# Designing a nanobody against a Nocardiopsis PqqD family protein

The target is a PqqD family protein from Nocardiopsis: MNMVAYIPSESVKFVLQQDGGMLLDLSNGHFYGLNPTSALLWNALIGGTDPEELTENLSAETGADPQIVKADVTRLVQDLCERGLLSPEGE

Starting nanobody, numbered sequentially along its chain: EVQLVESGGGLVEAGGSLRLSCVASGLTFSDYPVAWFRQVPGQEREFVSHIFRKSGFAYYADSVKGRFTISRDNAKNAMYLQMNELKPDDTAVYYCAAFDPSPAFWRFDKDALFWGQGTQVTVSS

The predicted pose of the binder on its target:
């Protein structure tokens, strides 16, 4: 098992714009803002891109340190999962 | 010192219109995500509208969609809410809020950096 796909909660709606994103959790009525990087990551994750590929792409595009990017991507995915907005496929 | 100051509230008959303003000092509105909220005493704050700082895309709660229009004027460091076809259910204190865009994500109703003091809107039947 060297890849994990993620799916959004069925209750979550997503809006993507050039300067960020927005998530609405219909199960509880909470609205979330996403910074531009996080909005793109959400979109790619729910489109099937795994976190390691995301890290590589983002590091290359921004020139940021890959280890820092990896930690940030991991933290975001964990935070989204903990809030019930995102889950690993098959869980 | 950062201040967000709402104005433009008042008493209006159902079907009427009001235009709310939020003017910021001590921060540059174009750098921040901004939103309008409202609150009826004894209830939690309710999201009304958000406008993205660069794209200008506006999102609205279903209860106000089609009647309210959010806008911003970065030259005046201001955000506006045009409220048309007002209903008694729109009676509330209206607040503007600004958010820190640097976190990966935030909750609109909980994580505002700054809130205004509020402006009362009262819609008579």
């Amino acid at each position: 098992m060297n890849m994990v796909a993620y799916i959004p909660s069925e209750s979550v709606k997503f809006v993507l714009q050039q300067d960020g994103g927005m998530l609405l959790d219909l199960s509880n009525g909470h609205f979330y803002g996403l910074n531009p990087t996080s909005a793109l990551l959400w979109n790619a994750l729910i489109g099937g891109t795994d976190p390691e590929e995301l890290t590589e792409n983002l590091s290359a595009e921004t020139g940021a340190d890959p280890q820092i990017v990896k930690a940030d991507v991991t933290r975001l995915v964990q935070d989204l999962c903990e809030r019930g907005l995102l889950s690993p496929e098959g869980e | 010192e950062v201040q967000l100051v709402e104005s433009g509230g008042g008493l209006v008959e159902a079907g009427g219109s009001l235009r709310l303003s939020c003017v910021a000092s001590g921060l540059t509105f174009s750098d921040y995500p901004v939103a309008w909220f409202r609150q009826v005493p004894g209830q939690e704050r309710e999201f009304v509208s958000h406008i993205f700082r660069k794209s200008g895309f506006a999102y609205y709660a279903d209860s106000v969609k089609g009647r309210f229009t959010i806008s911003r004027d970065n030259a005046k460091n201001a955000m506006y809410l045009q409220m048309n076809e007002l209903k008694p259910d729109d009676t509330a204190v209206y607040y503007c809020a600004a958010f820190d865009p640097s976190p990966a994500f935030w909750r609109f109703d909980k994580d505002a950096l700054f809130w205004g003091q509020g402006t009362q809107v009262t819609v008579s039947s």

All structures and binding changes described here are computational predictions, unconfirmed by measurement.

## The CDR3 loop

What does A104→S + W106→F do to the starting nanobody?

Result: Predicted affinity decreases. Originally, the backbone of A104 hydrogen-bonds to the target's N35 and S38, while W106 lies against target G33, L34 and N35. The variant cannot be placed reliably, and the effects of the added hydroxyl and the smaller ring cannot be separated.

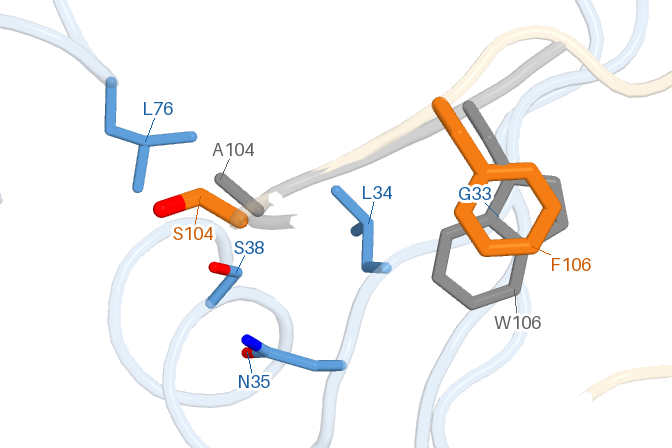
A104→S + W106→F near target G33, L34, N35 and S38, with old side chains gray, new ones orange and target residues blue. In every panel, a dashed line is a polar contact in that particular model; only those that persist from model to model count as bonds in the text.

How does F105→D + F108→D fare?

Result: It is a poorer predicted binder than the start. F105 rests among target Y32, L34, L76, D79, L80 and R83, and F108 against target M22 and F31 through G33. No dependable complex emerges with the aspartates, plausibly because burying charge on these largely nonpolar surfaces is costly.

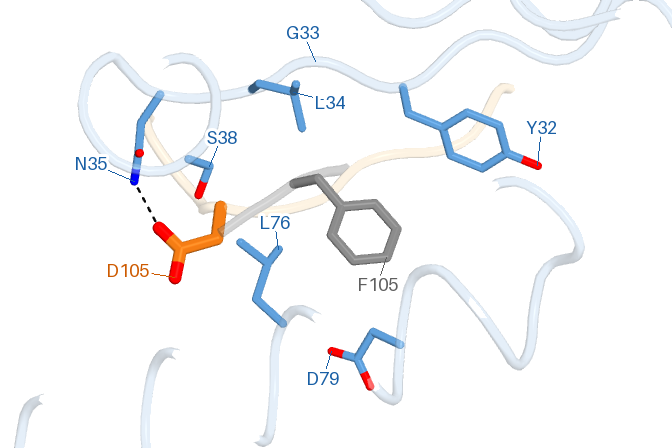
F105→D beside target Y32, L34, L76 and D79.

What follows from P101→S?

Result: Predicted affinity increases, making this the best design so far. Both proline and serine only graze the target's N35, so the contacts do not explain the gain.

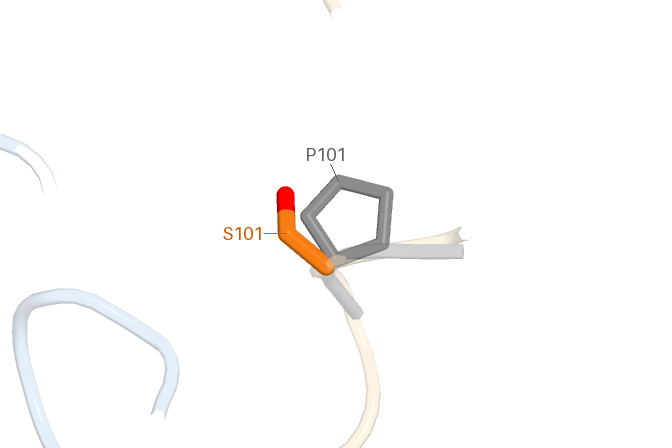
P101→S, with no target residue close enough to draw.

With S101 in place, what does A104→K + W106→T do?

Result: Predicted affinity decreases sharply, and the binding geometry becomes uncertain. A104 and W106 pair their backbones with target N35 and G33, respectively. A long, charged lysine or the loss of the broad indole ring may disturb that close approach.

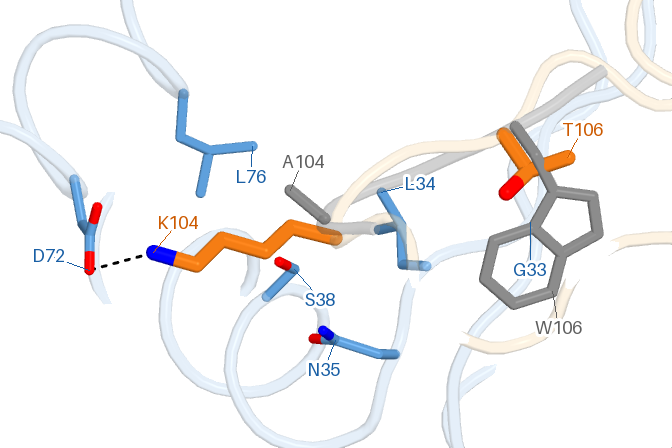
A104→K + W106→T near target G33, N35, S38 and D72.

## Nonpolar contacts of CDR2 and CDR3

How does Y59→V + F105→L compare?

Result: This is a better predicted binder, and both substitutions carry forward. In CDR2, V59 keeps tyrosine's contacts with target V15 and M22 and trades F31 for L24. L105 still meets target Y32, L34, L80 and R83, but loses L76 and D79. Smaller nonpolar side chains appear sufficient here, though neither substitution can be credited alone.

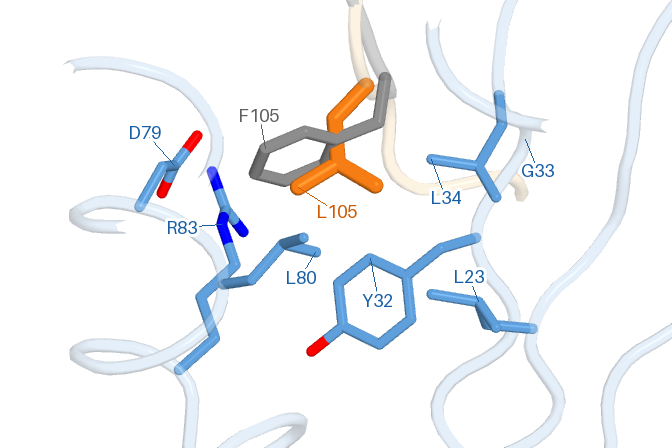
F105→L among target Y32, L34, L80 and R83.

What happens with F108→H?

Result: The variant is a far poorer predicted binder than the best design so far. F108 covers target M22, F31, Y32 and G33 and pairs its backbone with F31. Histidine yields no trustworthy placement, suggesting that a smaller, more polar ring suits this greasy patch badly.

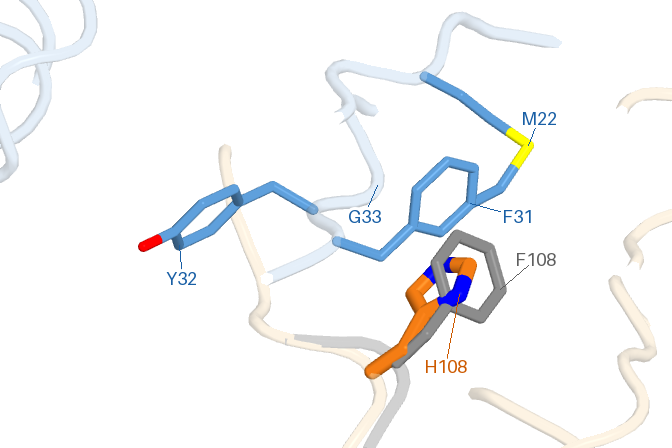
F108→H against target M22, F31, Y32 and G33.

## Around the target's D19 loop

What is the effect of F52→L?

Result: Predicted affinity decreases greatly. The F52 ring lies on target V15, Q17, D19, G20 and G21, whereas the leucine variant finds no reliable fit. Glycines leave their backbone exposed, and a flat ring probably covers it better than a branched chain.

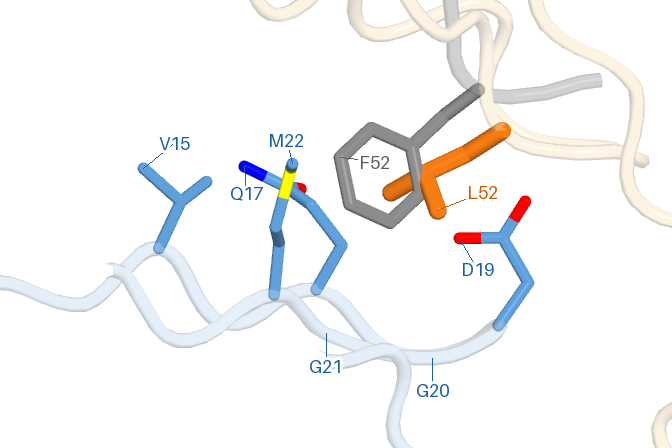
F52→L beside target V15, Q17 and D19 through M22.

And F52→N?

Result: This is a much poorer predicted binder, with no well-defined complex. Asparagine can form hydrogen bonds, but its small amide apparently cannot replace the ring's broad contact with the target loop.

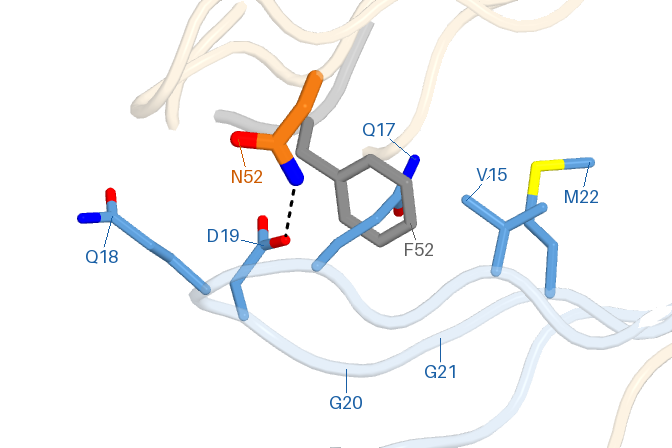
F52→N near target V15 and Q17 through M22.

What about F52→Y + P103→Y?

Result: Predicted affinity decreases steeply, leaving the new contacts unresolved. A hydroxyl at position 52 might crowd the target loop, or tyrosine at 103 might disrupt the backbone hydrogen bond that proline makes to target N35. Either or both could be responsible.

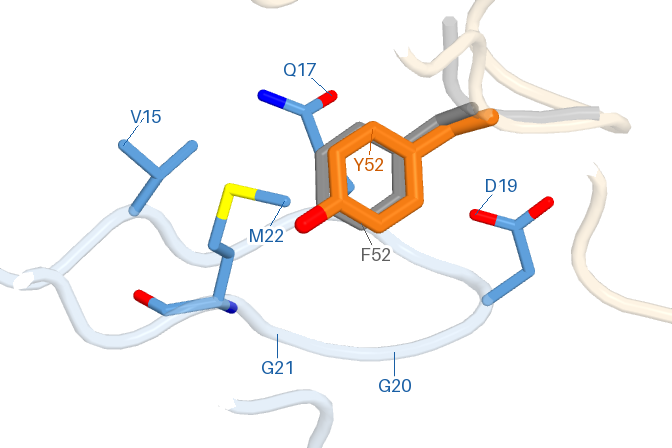
F52→Y next to target Q17, D19, G20 and G21.

## CDR3 beside the target's N35 and nearby helix

How does L105→N change the prediction?

Result: The nanobody becomes a far poorer predicted binder and cannot be positioned with confidence. Leucine nestles among target Y32, L34, L80 and R83. Asparagine is similar in size but polar, which points to a need for nonpolar packing here.

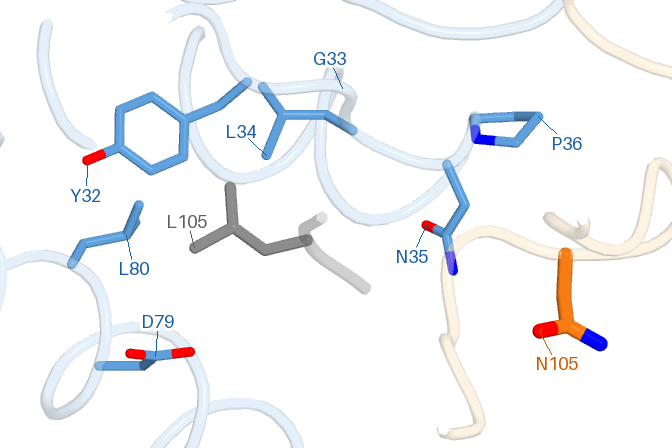
L105→N, overlaid on the earlier design's pose, near target Y32, L34, D79 and L80.

What does P103→S do?

Result: Predicted affinity increases, and S103 joins S101, V59 and L105 in the best design so far. Serine retains proline's backbone hydrogen bond to target N35. Elsewhere, binder L105 gains contact with target D79, while binder R53 and W106 stop packing against target D19 and N35, respectively. Removing proline's constraint may let the loop settle differently.

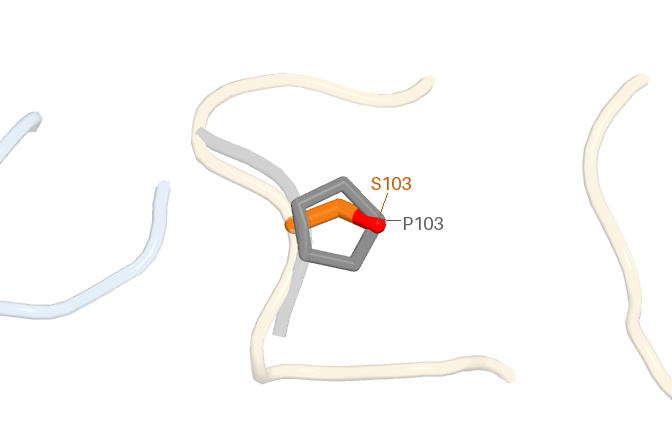
P103→S, with no target residue within drawing distance.

Where does V59→A + L105→T lead?

Result: There is a large decrease in predicted affinity. A59 reaches target M22 but loses V15 and L24. T105 hydrogen-bonds to target D79 and R83, yet keeps only L34 of leucine's packing partners. Binder W106 regains target N35, while binder S102 loses its backbone bond to it. The new polar contacts seem not to repay the lost packing, though the two substitutions are not separated.

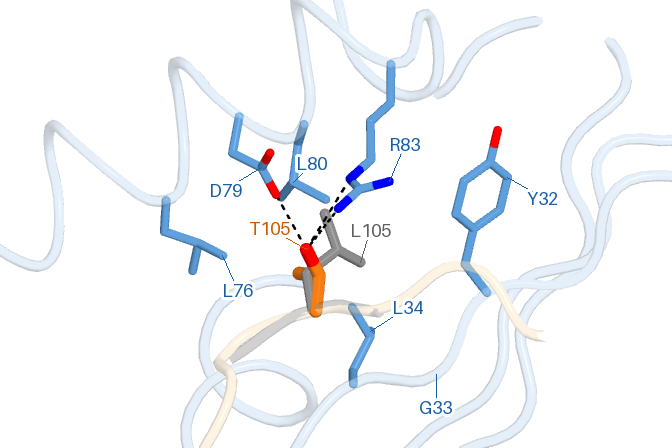
L105→T among target Y32, L34, D79, L80 and R83.

## The CDR2 face and the base of CDR3

How does K54→N fare?

Result: It is a poorer predicted binder. Both residues touch target D19 and hydrogen-bond to it through their backbones, and binder R53 even regains packing there. The contacts do not explain the decrease, but losing a positive charge beside an aspartate might.

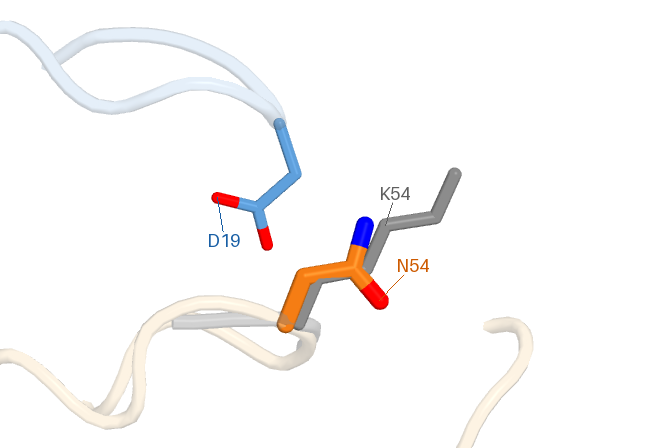
K54→N beside target D19.

What comes of V59→M?

Result: Predicted affinity decreases markedly. Methionine keeps valine's contacts with target V15 and M22 but misses L24. Both side chains are nonpolar, so shape probably matters, with a long, flexible chain fitting less well than a compact one.

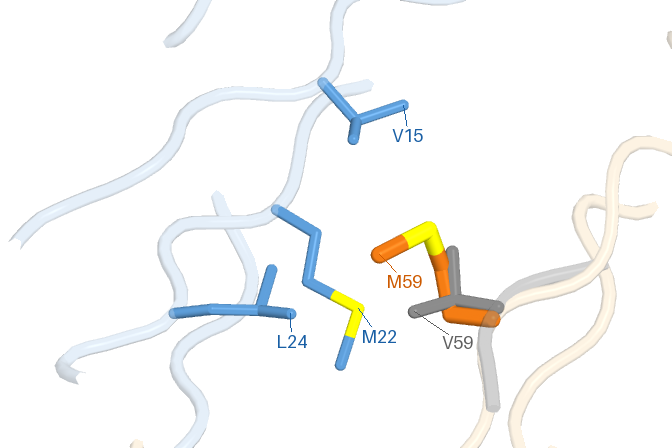
V59→M facing target V15, M22 and L24.

What does F57→G change?

Result: Predicted affinity decreases. F57 leans on target V15 and Q17, whereas glycine only brushes Q17. Binder S55 gains hydrogen bonds to target D19, and binder S102 loses its bond to target N35. The added bonds apparently fail to offset these losses.

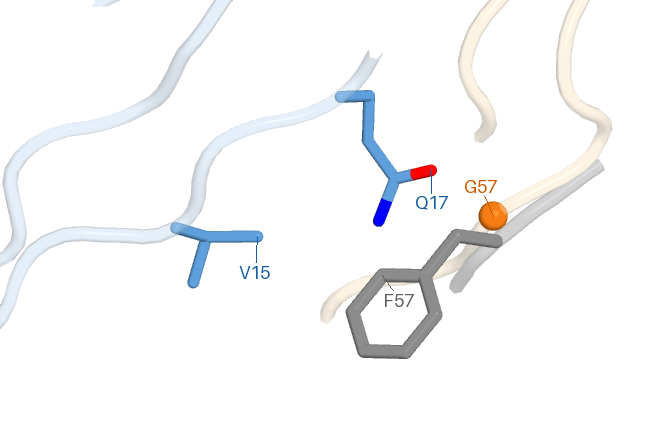
F57→G near target V15 and Q17.

How does F52→R compare?

Result: This variant is a far poorer predicted binder, without a credible docked arrangement. Arginine could in principle pair with target D19, but the surface that phenylalanine covers, including target V15, G20 and G21, seems to prefer a nonpolar ring.

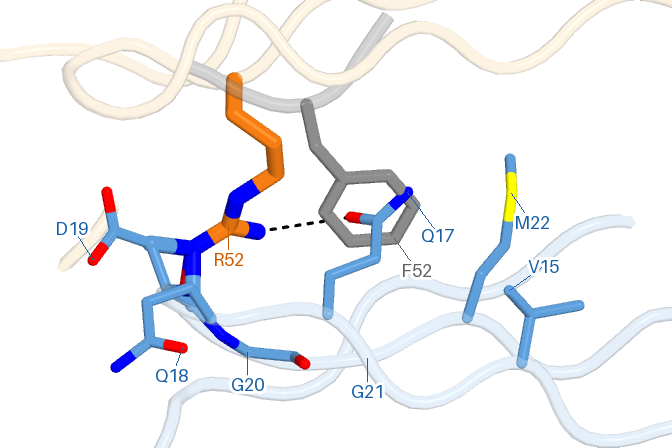
F52→R near target V15, Q17, D19, G20 and G21.

What happens with F52→Y + V59→I?

Result: Predicted affinity decreases sharply. F52 covers the target's D19 loop and V59 meets target V15, M22 and L24, but their slightly larger replacements cannot be located reliably. Both variants containing Y52 fare badly, which casts suspicion on its hydroxyl, although neither isolates it.

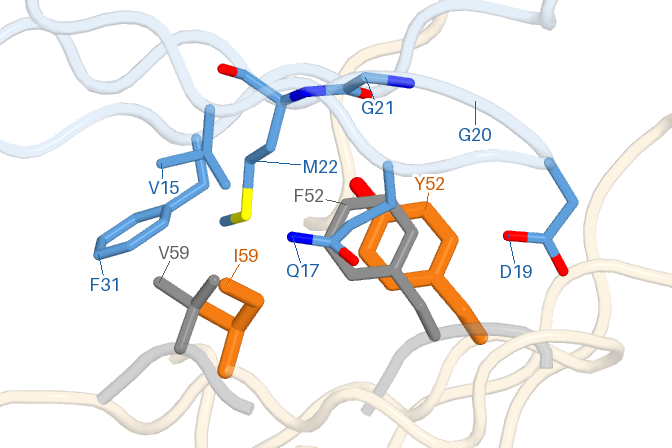
F52→Y + V59→I near target V15, Q17, D19, M22 and F31.

What is the effect of F99→Y?

Result: It gives a better predicted binder and is kept. Neither residue at this CDR3 position holds a steady contact with the target, so direct interactions do not account for the increase.

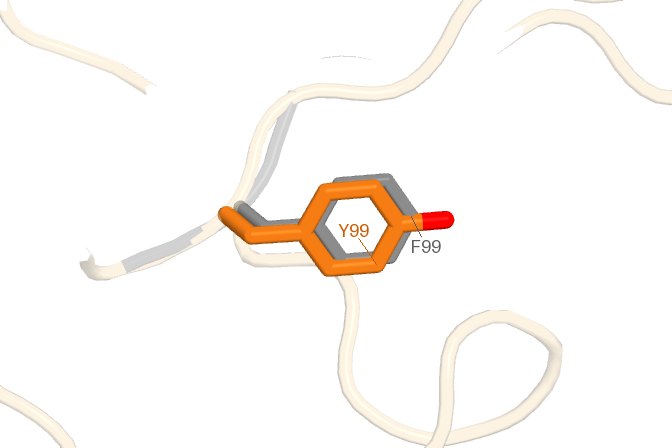
F99→Y, with no target residue near enough to show.

## The whole interface

The best design overall carries Y59→V + F99→Y + P101→S + P103→S + F105→L and is a far better predicted binder than the start.

Its sequence: EVQLVESGGGLVEAGGSLRLSCVASGLTFSDYPVAWFRQVPGQEREFVSHIFRKSGFAVYADSVKGRFTISRDNAKNAMYLQMNELKPDDTAVYYCAAYDSSSALWRFDKDALFWGQGTQVTVSS

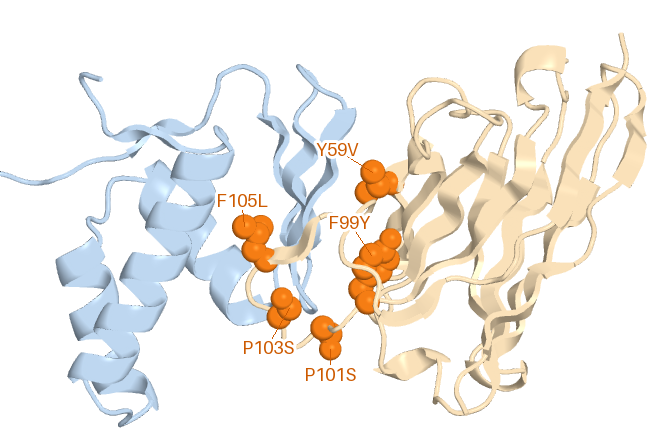
The final complex, with the target pale blue, the binder pale orange and side chains that differ from the start as orange spheres.

The predictions favor a CDR3 whose backbone hydrogen-bonds to target F31, G33 and N35 through binder F108, W106 and A104, with leucine at 105 packed among target Y32, L34, D79, L80 and R83. They prefer serine to proline at binder positions 101 and 103, and tyrosine to phenylalanine at 99.

In CDR2, they favor phenylalanine at 52 and 57 against target V15 and Q17, and compact valine at 59 against target M22, which binder F47 and H50 also touch. Positive side chains appear to suit target D19: binder K54 outperforms asparagine, and binder R53 forms a salt bridge there in the final model.

The predictions argue against replacing the binder's F52, removing its ring at 57, using methionine at 59, changing A104 and W106 together, or putting polar or charged side chains at 105 or 108.